# Substitutions in a minibinder against a ChrR-like cupin domain-containing protein

The target was a ChrR-like cupin domain-containing protein.

Target sequence: MSQLKTILAGLGLAAVTSLPVAAQDRFPDQMVRTPAENIPWQPLFPGVEAFALYGGLDQGVATAFIARTDPGQSMALPHTHSDGYWGFILAGNHQHWEMSEPDQGPILTAGSSWYQPADVPHADLCVGPEHCITLVVFEERADFIPVQ

Starting binder sequence: SLEEVLAELEELKEEMEEAAEKVVKDPDSEEKKEELKELQEEFVEAAKEGDPNDPKVKEAVKAAVDALWEKAKNNPEAMKLVLHFPNLLGQLN

Backbone model:
């Protein structure tokens, strides 16, 4: 067991030295492709998973990620971002609206896009019945600022 | 064992929830922010000791994300720290 423990400790040290703590590179040196069935979805918040193509939340860098949202799921919270950003609908039925609007806006389907200005409270909903897949692009930084 | 990993993940989730509450109540405390960040790192390491691809480990990870979100969803400073956790979870890929 001591030999096995030593081997595991060595592997643990190697894993520690390889742990990513920085944002993903926007311009890697090698071609990257990720088939949809192999996307390493990470939970982001309730009913929403994400995969960063580059960047990361609160890293102060350009960030693009894809999100998979459960049907009927919303942030439920009004929120803002420090910068304006673009979103694109890849699948599902999506609504995006500013809190000042009288309703939740039109249903956006695959091929649709939206732009959201900085510092303006807004919300989203995946209407369903399918999951929503969206691409979200922040050109300078990505954050999430809840509004009470 | 898987059972031991799951028990550890549940304990760490509860500790993260408590640490998140402390940040919510005192959002200017760097000490409390560091405590939450350290627990997040411990959670990720514990999940690696298991099998990150095991469905029960994945459920435990999701439960921790949801729990931290619920603690921070109305506090901008706490939300910044809670959203650091998904960045760390990329290590489980």

All structures and outcomes below were computed by structure prediction, and none was tested by experiment.

Design 1. With the starting binder as the reference, V65S replaced a helix 3 valine that lay against target P43. When introduced into this binder, it improved predicted binding, and the design became the reference. Serine still met P43, while binder L89 gained contact with that proline and binder N87 with target G56 and L57. The smaller side chain may have let helix 4 settle closer.

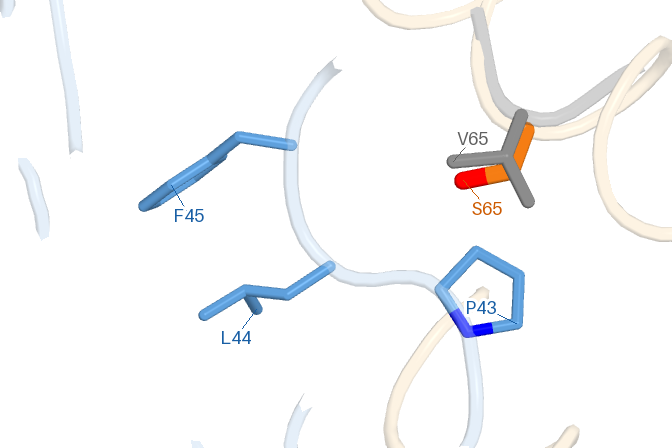
V65S beside target P43, L44 and F45, with the old side chain gray, the new one orange and target residues blue. The close-ups each come from a single predicted structure, whose polar contacts are dashed; the description keeps to bonds found in a majority of the models.

Design 2. L89W enlarged a helix 4 leucine that rested on target Q42 and P43. The expected effect on affinity was strongly detrimental. The binder could no longer be placed reliably on the target, perhaps because the indole ring did not fit the space that leucine had occupied.

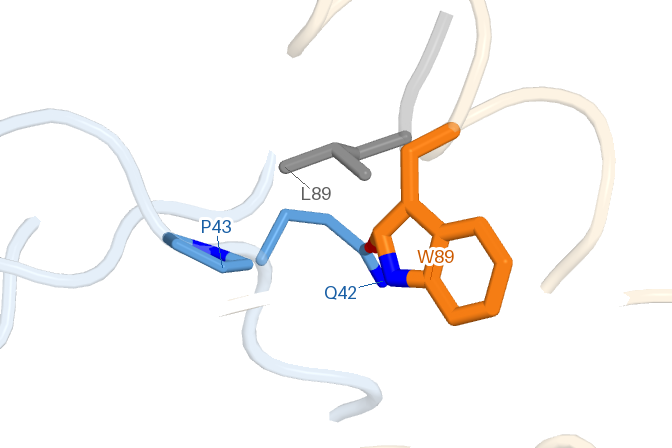
L89W with target Q42 and P43.

Design 3. L83E changed a helix 4 leucine that sat among target F45, L57 and F144. Relative to the reference, predicted affinity fell sharply. No dependable binding arrangement emerged. Burying a carboxylate among these hydrophobic side chains would probably be costly.

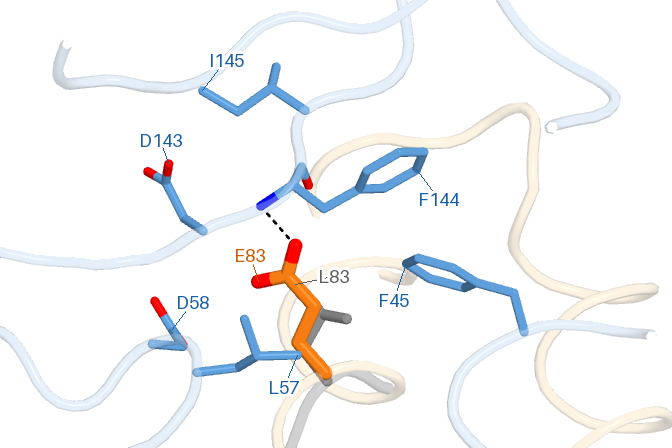
L83E among target F45, L57, D58 and F144.

Design 4. L83Y/N87I altered the same leucine and a helix 4 asparagine, which touched target G56, L57 and Q59 and hydrogen-bonded to the L57 backbone. Together, the substitutions greatly impaired predicted binding. The binder's placement became uncertain. Tyrosine may have crowded the hydrophobic site, and isoleucine cannot form a side-chain hydrogen bond, but the two effects could not be separated.

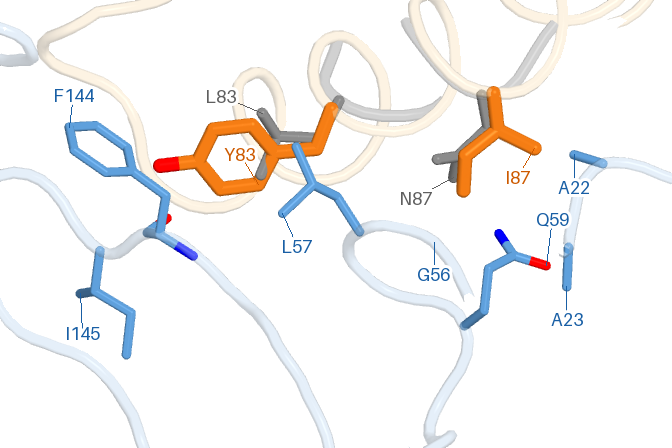
L83Y/N87I laid onto the reference pose, near target G56, L57, Q59 and F144.

Design 5. K37L/D66V changed a helix 2 lysine with no persistent target contact and a helix 3 aspartate that lay against target P46. The computed effect on affinity was detrimental. Valine kept the P46 contact and the new leucine stayed clear of the target, so the contacts did not explain the loss.

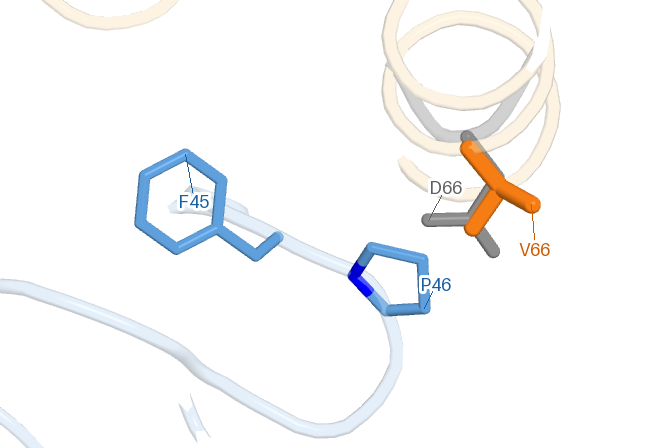
D66V beside target F45 and P46.

Design 6. K80Y replaced a helix 4 lysine that only grazed target D58. Predicted affinity dropped far below that of the reference. Tyrosine made fuller contact with D58, and binder P76 reached target Q148, yet the added contact did not compensate. Losing a positive charge near the aspartate may have contributed.

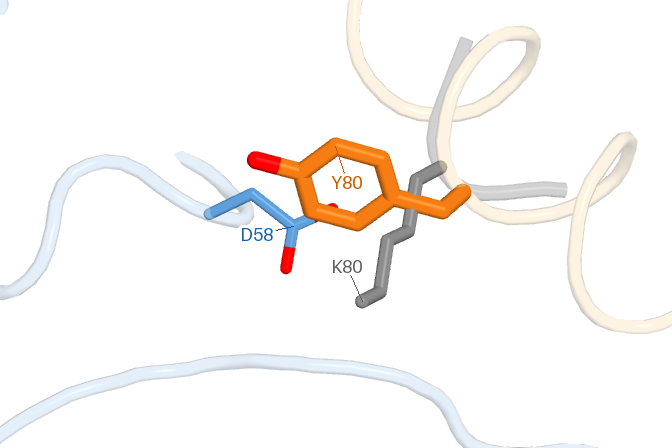
K80Y next to target D58.

Design 7. H84V/L89M changed two helix 4 residues, a histidine without lasting target contact and the leucine on target Q42 and P43. In this binder, the pair severely weakened predicted binding. Methionine kept Q42 but lost P43, and binder N93 lost its hydrogen bond to Q42. Leucine's shape may have mattered, although H84V could also have contributed.

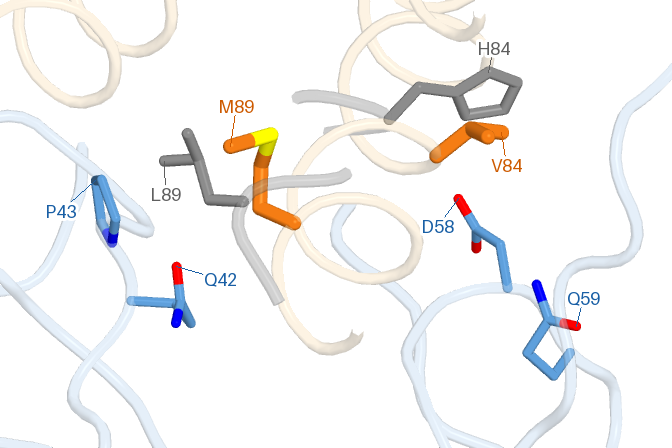
L89M and H84V with target Q42, P43, D58 and Q59.

Design 8. S65G/L89I changed the binder serine and leucine that both touched target P43. The modelled effect on affinity was highly unfavorable. The prediction gave no trustworthy placement for the binder. Glycine might have destabilized helix 3, or the branching of isoleucine might have spoiled the fit against P43.

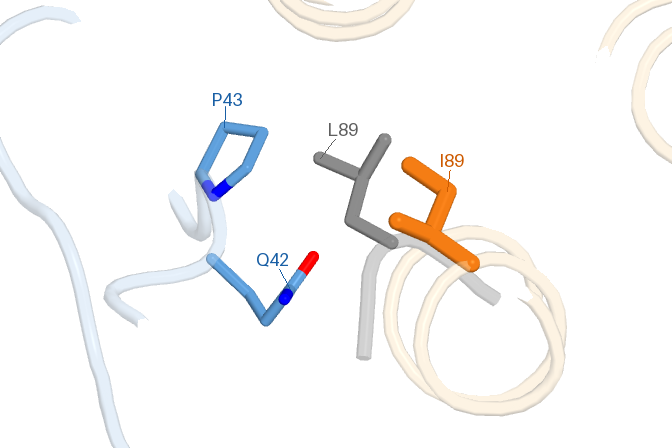
L89I beside target Q42 and P43.

Design 9. K73Q replaced a helix 3 lysine that leaned on target L77. Compared with the reference, predicted affinity was lowered. Glutamine only brushed target L77 and P146, which suggested that the longer hydrocarbon stem of lysine had covered the leucine better.

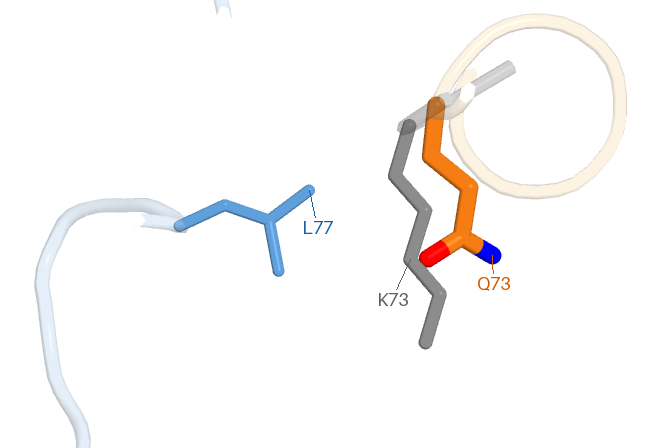
K73Q near target L77.

Design 10. V61D/L83F changed a helix 3 valine on target P43 and the helix 4 leucine among target F45, L57 and F144. Introduced together, they greatly impaired predicted binding. The complex could not be modelled with confidence. A charge against the proline or a rigid ring in the leucine's place could each have been responsible.

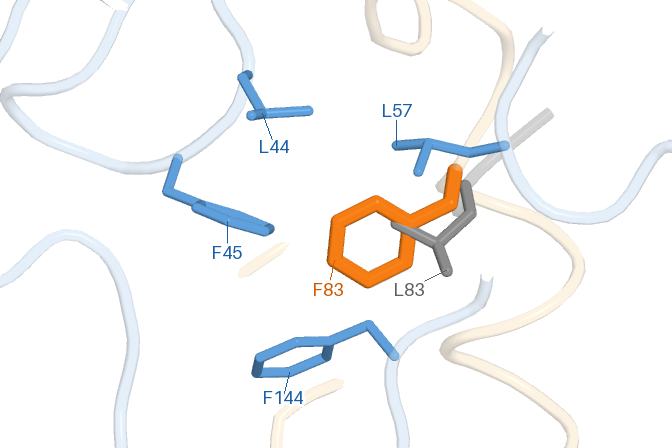
L83F laid onto the reference pose, among target L44, F45, L57 and F144.

Design 11. P76N replaced a proline near the start of helix 4 that rested on target P146. Its expected effect on affinity was detrimental. Asparagine made only glancing contact with target I145 and P146. The proline ring probably offered a better nonpolar surface and may also have steadied the start of the helix.

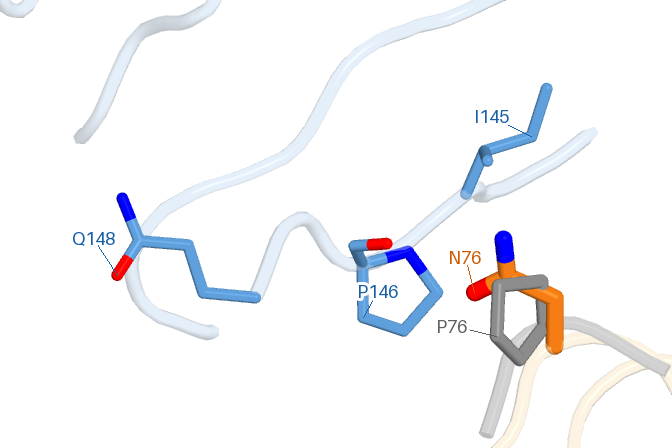
P76N with target I145, P146 and Q148.

Design 12. E35K/W69F changed a helix 2 glutamate with no steady hold on the target and a helix 3 tryptophan that spanned target F45, P46, L77 and F144. Predicted affinity rose above that of the reference, and both substitutions were carried forward. Phenylalanine retained only F45 and P46, but binder P76 gained target I145 and Q148, and binder K80 pressed closer to target D58. The smaller ring may have let helix 4 seat better. The new lysine made no regular target contact, but its contribution could not be excluded.

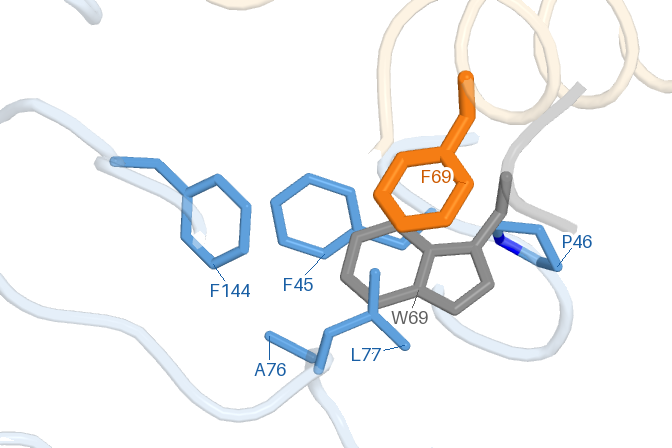
W69F among target F45, P46, A76, L77 and F144.

Design 13. S65N/N87T changed the binder serine on target P43 and the binder asparagine that touched target V21, G56 and L57 and hydrogen-bonded to the L57 backbone. In this binder, the pair strongly impaired predicted binding. The new asparagine stayed on P43, while threonine met target L57 and D58 without the hydrogen bond. The binder shifted: its L83 reached target P146, but its D66 left target P46 and its P76 left target I145 and P146. Either the lost bond or the added bulk at position 65 could have caused the movement.

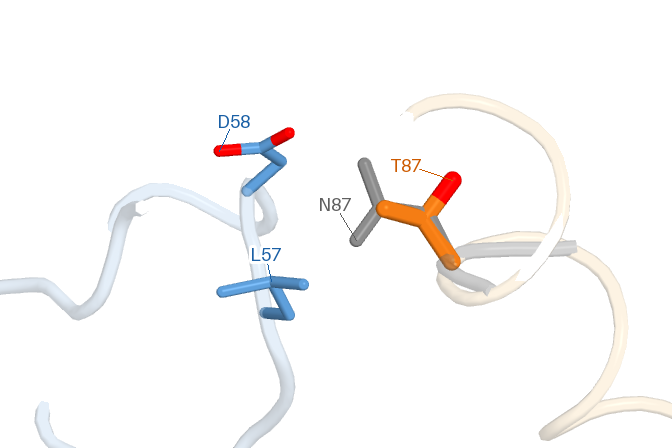
N87T near target L57 and D58, with the old binder laid onto the new pose.

Design 14. F69I/K73R changed the helix 3 phenylalanine on target F45 and P46 and the lysine on target L77. The computed effect on affinity was severely detrimental. No reliable bound position was found. Losing the aromatic face was a plausible cause, though arginine was never tested alone.

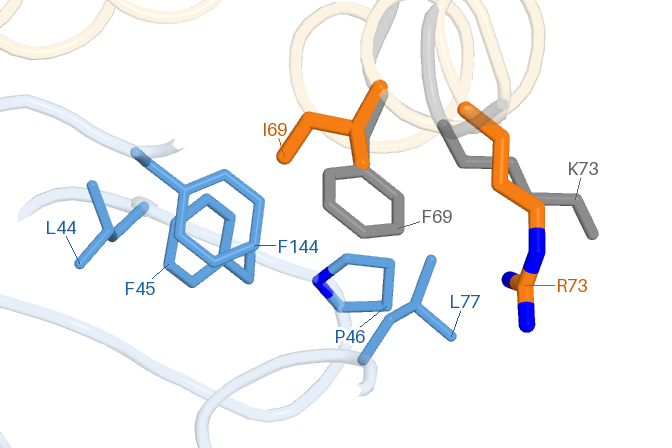
F69I/K73R laid onto the reference pose, near target F45, P46, L77 and F144.

Design 15. M79V shortened a helix 4 methionine that lay across target F144 and P146. Relative to the reference, predicted affinity was much lower. Valine kept both contacts, but the binder moved. Its N87 gained target Q59, while its L83 and P86 lost target L57 and its P76 lost target I145. The shorter side chain may have reached its partners only by displacing the helix.

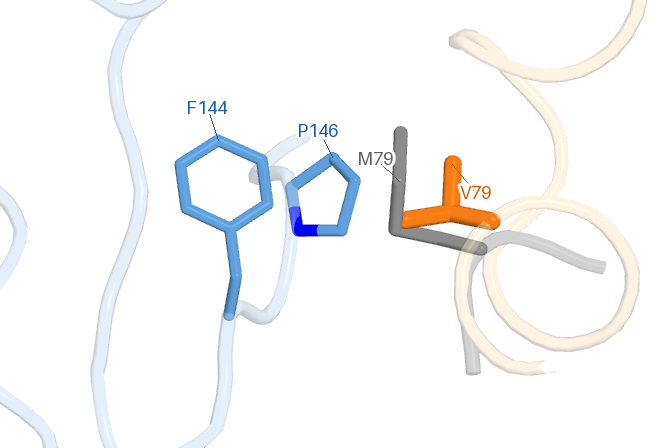
M79V against target F144 and P146.

Design 16. P86A replaced a proline within helix 4 that contacted target L44 and L57. When introduced, it improved predicted binding, and this design became the reference. Alanine only skimmed target P43, L44 and L57, while binder V82 gained target F45 and binder P76 lost target I145. Restoring a backbone amide hydrogen may have made the helix more regular and brought V82 into contact.

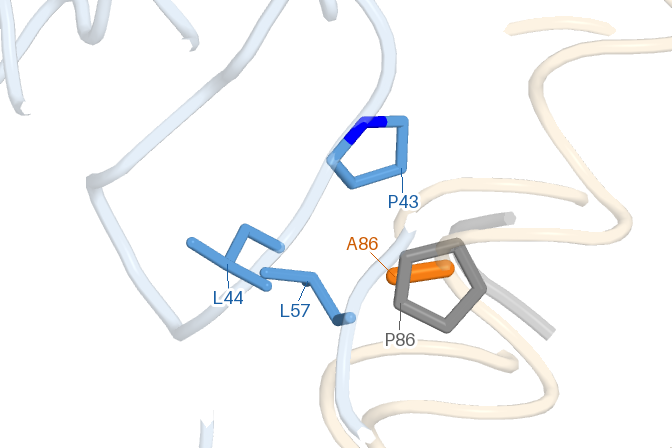
P86A near target P43, L44 and L57.

Design 17. N93L replaced the binder's terminal loop asparagine, which touched target P40 and hydrogen-bonded to target Q42. No appreciable effect on affinity was expected, and the reference was retained. Leucine kept only a faint contact with Q42, suggesting that the hydrogen bond at this chain end added little.

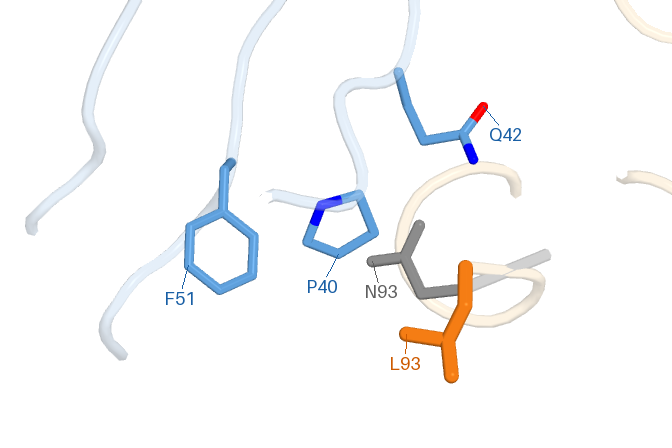
N93L with target P40, Q42 and F51.

Design 18. K80E reversed the charge of the helix 4 lysine that lay against target D58. Predicted affinity was lowered relative to the reference. Glutamate kept the contact but put like charges close together, so repulsion was a likely cause. As with K80Y, an attraction to D58 may also have been lost.

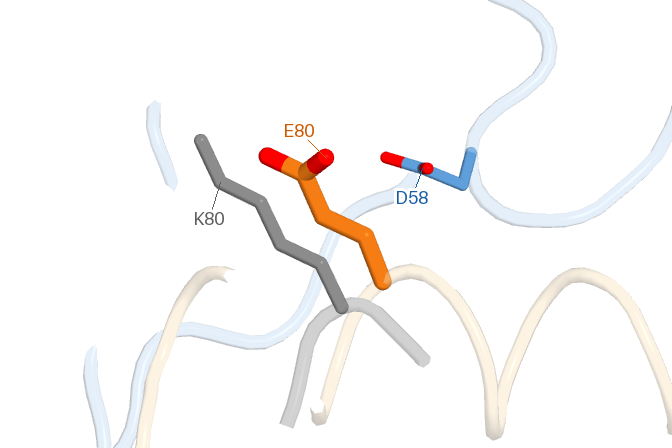
K80E next to target D58.

The best binder was design 16, which carried E35K/V65S/W69F/P86A. Its predicted binding was far better than that of the starting binder, and its interface was modelled with confidence.

Final binder sequence: SLEEVLAELEELKEEMEEAAEKVVKDPDSEEKKEKLKELQEEFVEAAKEGDPNDPKVKEAVKAASDALFEKAKNNPEAMKLVLHFANLLGQLN

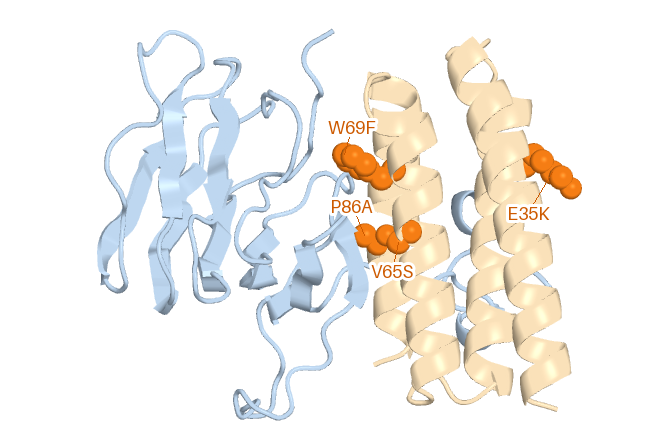
The final complex, with the target pale blue, the binder pale orange and the side chains that differ from the start as orange spheres.

The predictions favored a binder that laid helices 3 and 4 over a largely hydrophobic target surface formed by P43, F45, P46, L57, F144 and P146. On helix 4, they favored leucine at 83 among target F45, L57 and F144, a long nonpolar methionine at 79 across target F144 and P146, proline at 76 against target P146, and leucine at 89 on target Q42 and P43. Alanine was preferred to proline at 86. The favored polar contacts were lysine at 80 beside target D58 and asparagine at 87 bonded to the target L57 backbone, although position 87 was changed only in pairs.

On helix 3, the predictions favored a small serine at 65 against target P43 and a long lysine at 73 over target L77. With evidence only from paired substitutions, they also favored valine at 61 on target P43, aspartate at 66 on target P46, and phenylalanine at 69 on target F45 and P46. Binder position 93 tolerated leucine.

The predictions disfavored acidic residues at binder positions 80 and 83, large rings at 80 and 89, and a shorter side chain at 79. Designs with an aromatic residue at 83 also fared badly, though each carried a second substitution. Every predicted gain included a smaller side chain at the interface, which suggested that this target rewarded well-seated helices more than added bulk.